Antibody variants against Rickettsiella coenzyme PQQ synthesis protein D

The target is coenzyme PQQ synthesis protein D from Rickettsiella: MIQENQFNLDAPIGLASGFRLQWEKSQARYVLLYPEGMITLNTTAAEILKLCDGYRSITTIISALHTQYKHGAILHLTEDTHHFLITALQKGWLTVF

The starting antibody Fv, numbered sequentially along its heavy (H:) and light (L:) chains, is: VH: DVQLQESGPSLVKPSQTLSLTCSVTGDSLTGKIWSWIRKFPGNRLEYMGFVFAERIHYYNPSLKSRISITRDTSKNQYYLDLNSVTTEDTATYYCANSSYGYWGQGTLVTVSA VL: DIVLTQSPATLSVTPGNSVSLSCRASQSVDDNLHWYQQKSHESPRLLIKYATELESGIPSRFSGSGSGTDFTLSINSVETEDFGMYFCQQEYSLPITFGGGTKLEIK

A model of the two together, with the target as the first chain:
Amino acid sequence: MIQENQFNLDAPIGLASGFRLQWEKSQARYVLLYPEGMITLNTTAAEILKLCDGYRSITTIISALHTQYKHGAILHLTEDTHHFLITALQKGWLTVF
Amino acid sequence: DVQLQESGPSLVKPSQTLSLTCSVTGDSLTGKIWSWIRKFPGNRLEYMGFVFAERIHYYNPSLKSRISITRDTSKNQYYLDLNSVTTEDTATYYCANSSYGYWGQGTLVTVSA
Amino acid sequence: DIVLTQSPATLSVTPGNSVSLSCRASQSVDDNLHWYQQKSHESPRLLIKYATELESGIPSRFSGSGSGTDFTLSINSVETEDFGMYFCQQEYSLPITFGGGTKLEIK
């Protein structure tokens, strides 16, 4: 179980130094690049990371996804996005600004 | 092993605020959606809204600005406040987890002068 | 709002027979349609999620089918414990809505 209240939900978040989101033509998907490697992303993770722009907080990112994805299981989108963002922060993929 | 239990008054006068508590055991509130649903006389169910975090919630537009759903993670409780009630708010009120696999037993609230 | 119309309103059946309950949505909800049972003086009990997925602990005589706008809950060989109200619910679009219910009663 990830500790879910470590991070201020209102602080802006973005990619940590050395990480970048890149479209990978050969795989037709986004990857997350860093100096020592690459992380393959599913479609949902890529869409979330596109919103991690250093100006949006976790709260604002979730609100933006609610606006973009009016279809599907919106409640699960909320929980999954929160879990992903907390995990990415703990792994150092994202940082608070 | 998750249990939810509603508590609060069974009788509320019109124009007052209906306030209910859902006590959760066997799970943490953090990182999950927690819902309120009500059932009117005549078996009509209405989804009222959810709370996820202090600033992340959803309220059914049918309830307009009358509804507030909040939580207290230290007590593992979440709350329903429904303002300016009328007799049309008479219903059985349920709390439920995000997957709807666990519901409270329901509490009947009657709004009557 | 997405309206879910359940039919019939009441269904009388002799235990041992099989039944099907209908839920029709006013617009597509893909597979984001769930089925609940509610007996007198009890809370709703989730039976089927995402149109076809049997919830853990629910007897296999219950099954769900359909997608889009037309959904069916089937009960193979109804048991006396199955009598009560049945509701469908969509989570495709906010506000989340429920059908008006089908009462399953003993014939």

All structures and effects on binding described here come from computational prediction, not from measurement.

With the starting sequence as the parent, H:Phe52Asn sharply lowers predicted affinity. The phenylalanine, in CDR-H2, lies against a helical stretch of the target at Thr78, Glu79 and His82. With asparagine there, the complex cannot be modelled reliably. A small polar amide is presumably a poor substitute for the broad face of the ring.

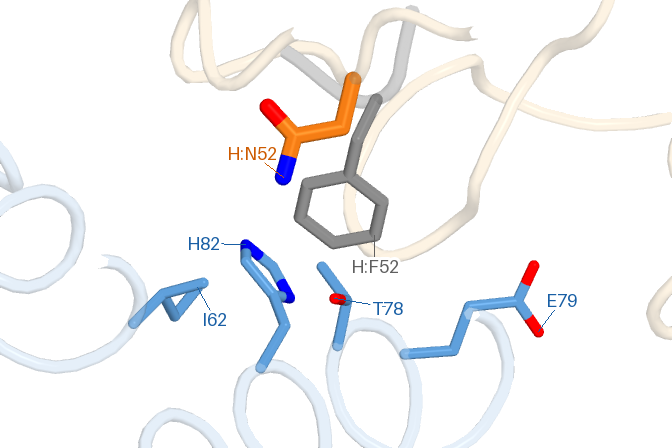
H:Phe52Asn near target Ile62, Thr78, Glu79 and His82, with the old side chain in gray, the new one in orange and target residues in blue. In every panel, a dashed line is a polar contact in that particular model; the text counts only contacts that most of the models share.

Carrying H:Ile56Leu, the binder is predicted to bind much like the parent sequence. This CDR-H2 isoleucine rests on target Thr59 and Ile62. Leucine keeps those contacts and reaches Ser63, while the backbone hydrogen bond from H:Gly31 to target Glu4 disappears. The two isomers offer the same hydrophobic bulk, which seems to be enough here. Isoleucine stays.

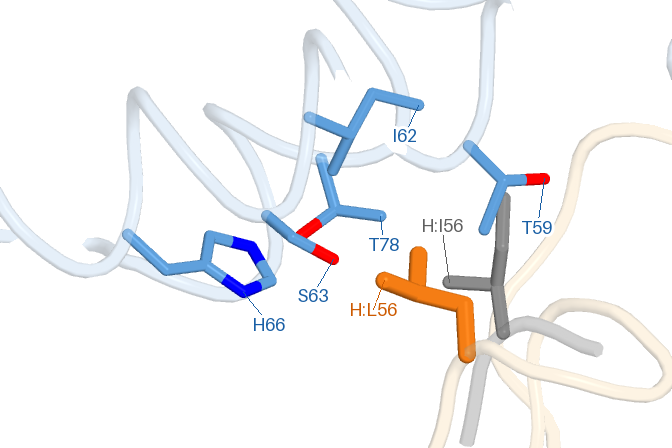
H:Ile56Leu with target Thr59, Ile62, Ser63, His66 and Thr78.

It would seem that L:Tyr50Asn leaves predicted affinity about where it was. The CDR-L2 tyrosine hydrogen-bonds to target His76, whereas the shorter asparagine makes no consistent contact. That bond apparently contributes little, and the parent sequence is unchanged.

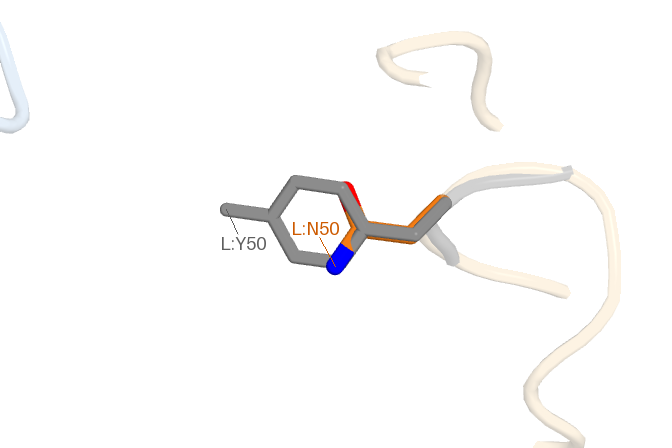
L:Tyr50Asn, with the old binder superposed on the new pose and no target residue near enough to draw.

In the model, H:Gly31Phe renders the binder no more or less sticky toward the target. In CDR-H1, the glycine's backbone hydrogen bond to target Glu4 gives way to a ring lying against Glu4 and His82. There is room for a large side chain, but the new packing may only repay the lost bond. Glycine is retained.

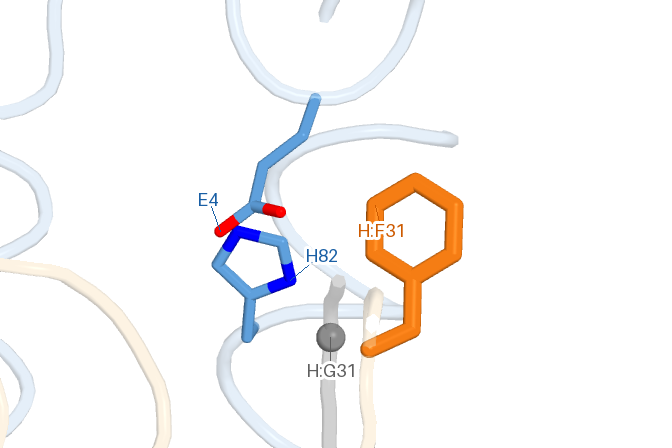
H:Gly31Phe with target Glu4 and His82.

According to the prediction, H:Tyr100Ile makes the binder better at holding the target. The CDR-H3 tyrosine only grazes target Leu75, while isoleucine settles against it, a natural pairing of aliphatic side chains. The pose also shifts. L:Asn32 gains a hydrogen bond to the backbone of target Ala73, and L:Glu91 contacts Ala73 and forms a backbone-to-backbone bond with Ile74. Meanwhile H:Thr30 and H:Gly31 release target Glu4, and H:Phe52 leaves Thr78. The gain may therefore reflect both local packing and a better-seated light chain. This variant becomes the parent sequence.

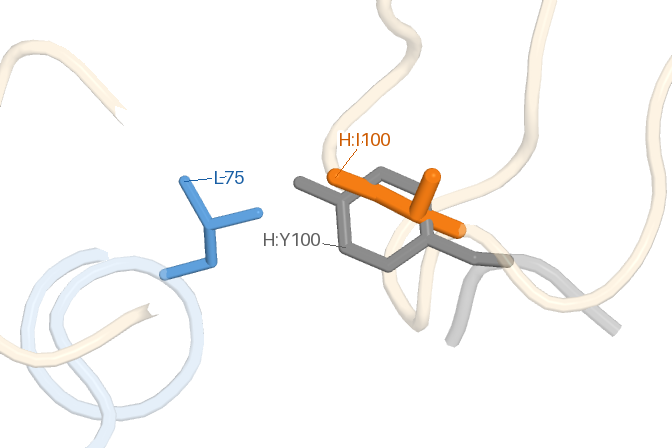
H:Tyr100Ile with target Leu75, the old binder superposed on the new pose.

The computed effect of L:Ile96Pro on binding is strongly negative. The CDR-L3 isoleucine also sits against target Leu75, which proline scarcely reaches. H:Ile100 loses its hold on that leucine too, and H:Arg55 and L:Asn32 lose packing against target Asp10 and Gly72, respectively. Added contacts from H:Phe52 and H:Ile56 do not compensate. Proline, with its short reach and constrained backbone, probably disrupts the hydrophobic cluster around Leu75.

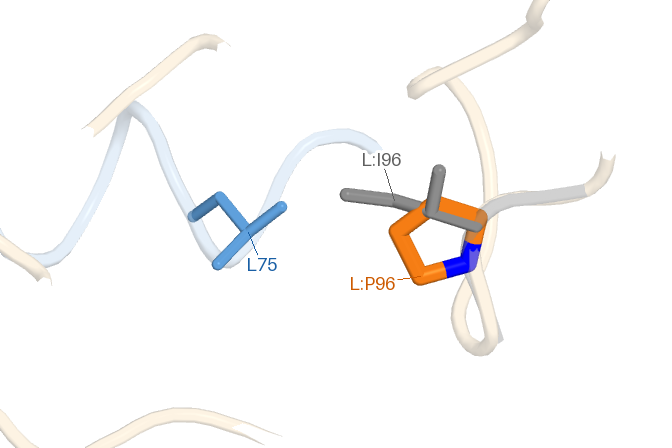
L:Ile96Pro with target Leu75, the old binder superposed on the new pose.

Relative to the parent sequence, H:Phe50Leu greatly lowers predicted affinity. This CDR-H2 phenylalanine is another partner of target Leu75, and the leucine variant yields no trustworthy pose. Hydrophobicity alone appears insufficient, so the size or flatness of the ring may matter.

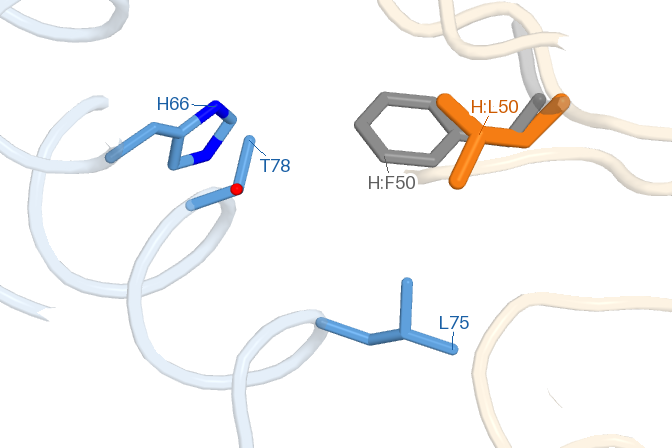
H:Phe50Leu with target His66, Leu75 and Thr78.

With H:Ile56Val, the binder is expected to bind worse than the parent sequence. In the current pose, isoleucine contacts target Ile62 and His82, while valine only brushes Thr59 and Ile62. A new hydrogen bond between L:Glu91 and target His76 does not offset this. Since leucine was tolerated and valine is one carbon smaller, reach seems more important than branching.

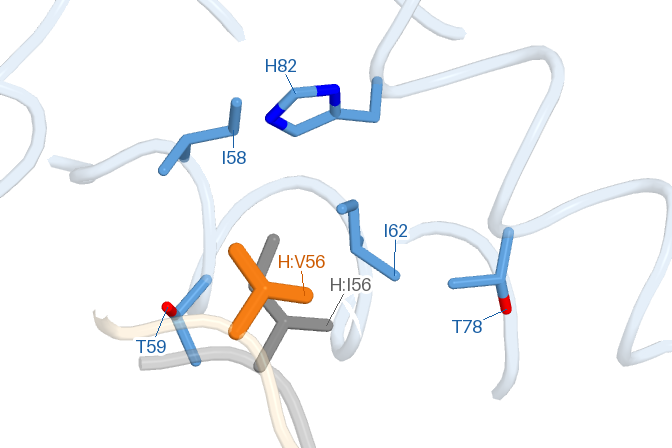
H:Ile56Val with target Ile58, Thr59, Ile62, Thr78 and His82.

H:Ile100Lys appears to leave predicted affinity far lower. Isoleucine's contact with target Leu75 is gone, and lysine finds no stable partner. L:Glu91 also loses its backbone bond and packing with target Ala73, and L:Leu94 comes away from His66. Taken with the earlier tyrosine, this suggests that the site prefers a compact nonpolar group to a long charged chain or a bulky phenol.

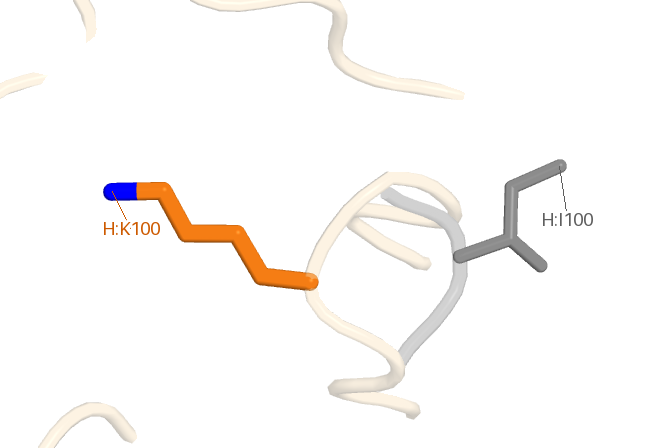
H:Ile100Lys, with the old binder superposed on the new pose and no target residue near enough to draw.

As modelled, H:Phe52Lys renders the binder much less sticky toward the target. The ring in this parent sequence covers target Glu79 and His82. Lysine could in principle pair with the glutamate, but no dependable pose emerges. As with asparagine, the likely problem is the loss of a well-fitting nonpolar face.

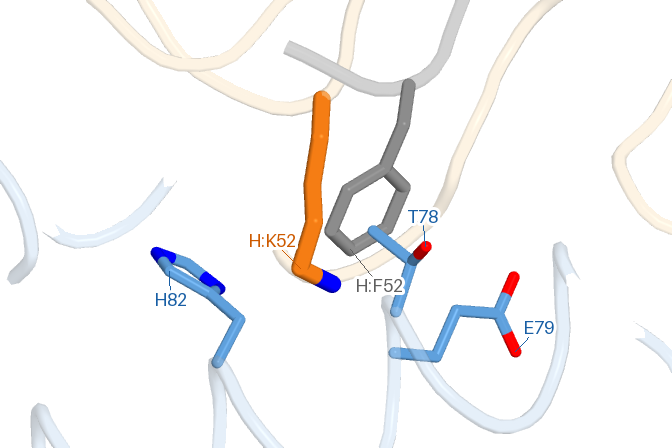
H:Phe52Lys with target Thr78, Glu79 and His82.

The prediction has H:Ile33Trp making the binder far worse at holding the target. This CDR-H1 isoleucine nestles against target Leu75, Thr78 and Glu79, and its backbone hydrogen-bonds to Glu79. The tryptophan variant cannot be placed with confidence. Most likely the indole is too large for a position so close to the helix.

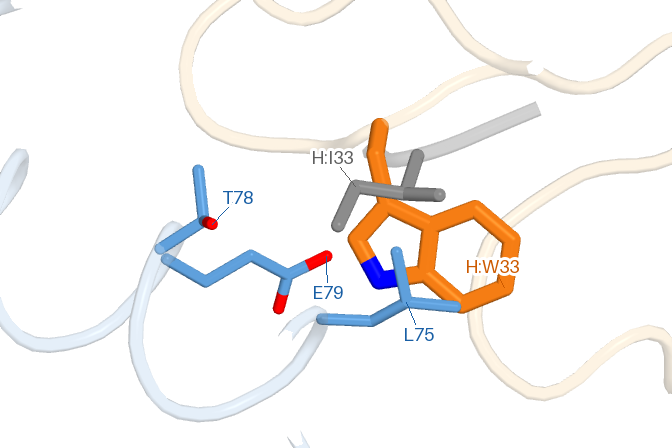
H:Ile33Trp with target Leu75, Thr78 and Glu79.

The predicted effect of L:Tyr50Asp is essentially neutral. The tyrosine's hydrogen bond to target His76 is lost again, and aspartate forms no lasting contact despite its charge. Both replacements point to a dispensable bond, though neither improves on tyrosine, which stays.

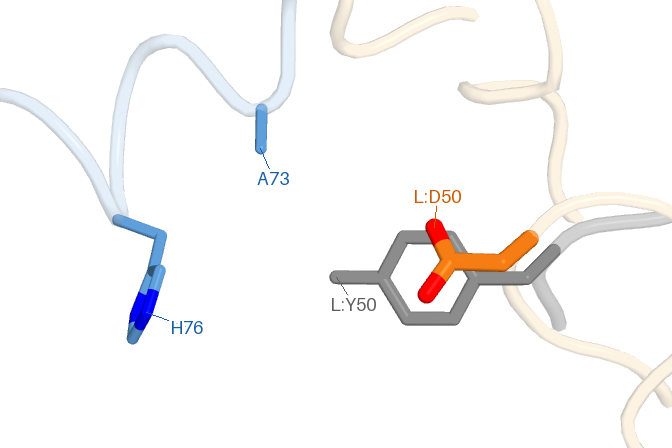
L:Tyr50Asp with target Ala73 and His76.

Against the same parent sequence, H:Ala53Gln raises predicted affinity. The CDR-H2 alanine has no regular contact with the target. Glutamine is long enough to lie against target His82 and hydrogen-bond to Glu4, whose carboxylate suits an amide donor. Next door, H:Phe52 regains Thr78. The benefit plausibly comes from extending the interface at a previously unused position. This variant, which also carries H:Ile100, is the new parent sequence.

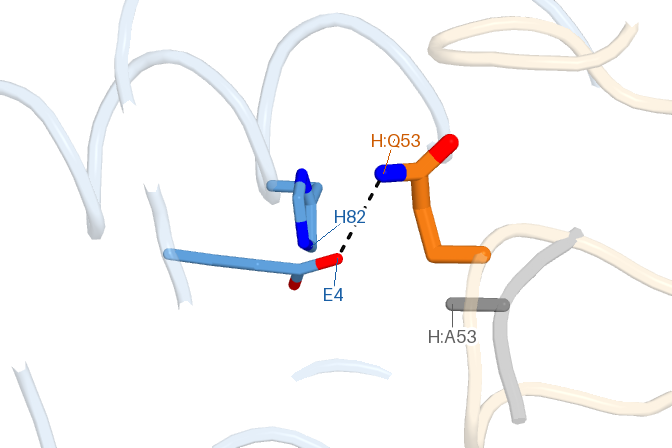
H:Ala53Gln with target Glu4 and His82.

Carrying L:Glu91Phe, the binder is predicted to bind far worse than the parent sequence. The CDR-L3 glutamate lies against target Ala73 and makes backbone-to-backbone hydrogen bonds with Ala73 and Ile74, where a loop enters a helix. Phenylalanine keeps only the bond to Ala73. L:Asn32 loses target Gly72 and L:Leu94 loses His66, although H:Ile56 picks up Thr59 and L:Tyr50 bonds to His76. The ring may prevent the close approach that backbone pairing requires.

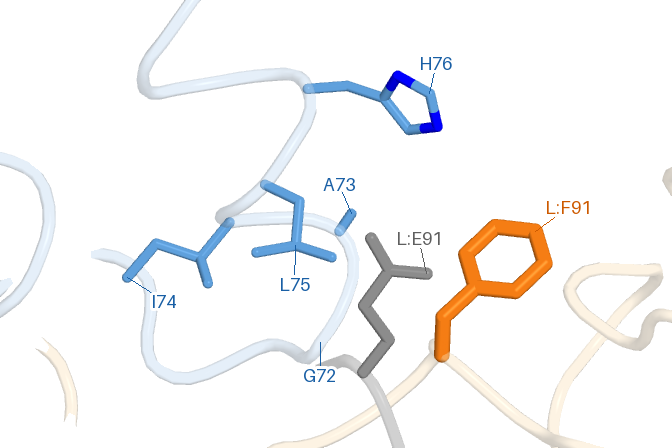
L:Glu91Phe with target Gly72, Ala73, Ile74, Leu75 and His76.

Tried in this new background, H:Phe52Asn would seem to leave predicted affinity far lower. This time there is a pose to inspect. Asparagine touches and hydrogen-bonds to target His82 but gives up the ring's contacts with Thr78 and Glu79. H:Gln53 loses its bond to target Glu4, H:Ile56 leaves Ile62 and L:Tyr92 leaves Gly72. New contacts, including a salt bridge from H:Arg71 to target Glu4, fail to rescue it. Added polar bonds apparently cannot replace the ring's packing.

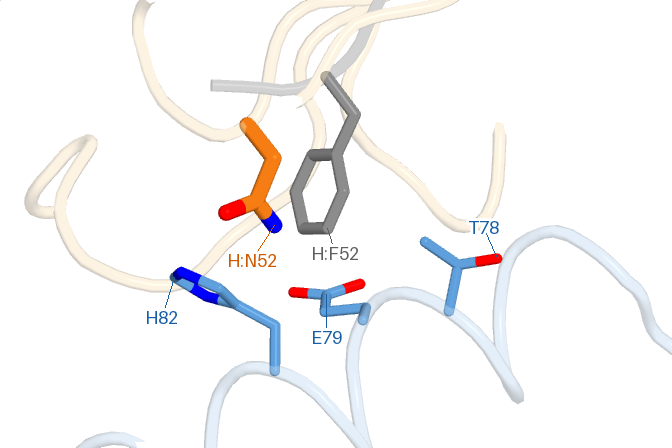
H:Phe52Asn with target Thr78, Glu79 and His82.

In the calculation, H:Phe52Trp renders the binder far less sticky toward the target. Phenylalanine spans target Thr78, Glu79 and His82, while the larger tryptophan gives no credible pose. Aromatic character is thus not enough. The results with asparagine, lysine and tryptophan together suggest a site closely matched to a phenyl ring.

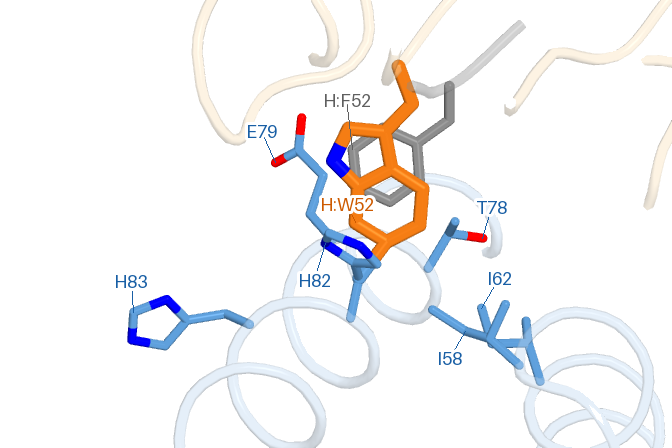
H:Phe52Trp with target Ile58, Ile62, Thr78, Glu79, His82 and His83.

According to the prediction, H:Ser98Asn makes the binder worse at holding the target. The CDR-H3 serine, hydrogen-bonded to target Glu79 in the starting design, now only skims Leu75 and Glu79. Asparagine makes no persistent contact, while L:Glu91 gains packing with target Leu75 and hydrogen bonds to His76. These contacts do not readily explain the loss.

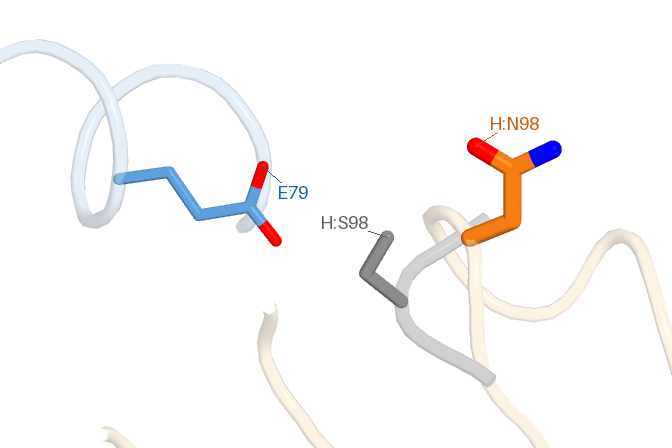
H:Ser98Asn with target Glu79.

The best design overall combines H:Tyr100Ile and H:Ala53Gln. It is predicted to bind far better than the starting antibody, although confidence in its modelled interface is only moderate. Its sequence is: VH: DVQLQESGPSLVKPSQTLSLTCSVTGDSLTGKIWSWIRKFPGNRLEYMGFVFQERIHYYNPSLKSRISITRDTSKNQYYLDLNSVTTEDTATYYCANSSIGYWGQGTLVTVSA VL: DIVLTQSPATLSVTPGNSVSLSCRASQSVDDNLHWYQQKSHESPRLLIKYATELESGIPSRFSGSGSGTDFTLSINSVETEDFGMYFCQQEYSLPITFGGGTKLEIK

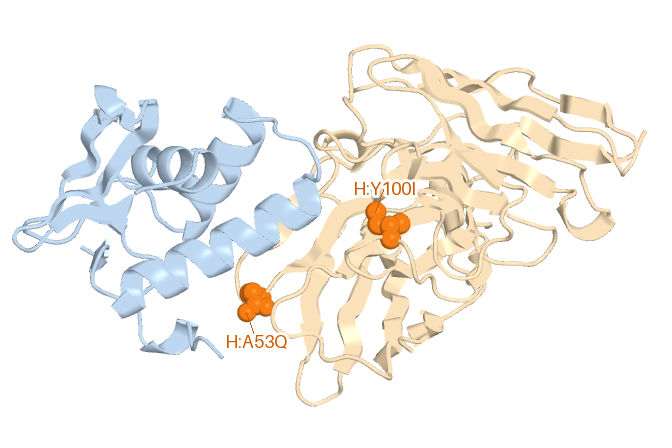
The final complex, with the target in pale blue, the binder in pale orange and the changed side chains, H:Gln53 and H:Ile100, as orange spheres.

The predictions favor a binder that encloses target Leu75 with closely fitted hydrophobic side chains: phenylalanine at H:50 and isoleucines at H:33, H:100 and L:96. Along the same helix, they favor phenylalanine at H:52 over Thr78, Glu79 and His82, and glutamine at H:53 to reach His82 and Glu4. H:56 seems to need the bulk of isoleucine or leucine against target Ile62. On the light chain, glutamate at L:91 is favored for backbone pairing with target Ala73 and Ile74, supported by L:Asn32, L:Tyr92 and L:Leu94. H:Arg55 forms a salt bridge with target Asp10, though no variant tests its value.

H:31 and L:50 tolerate the changes tried without predicted benefit. The models argue against tryptophan at H:33, leucine at H:50, polar, charged or larger residues at H:52, valine at H:56, asparagine at H:98, lysine at H:100, phenylalanine at L:91 and proline at L:96. Overall, they favor preserving the snug hydrophobic center and adding polar contacts where a side chain has room to reach the target.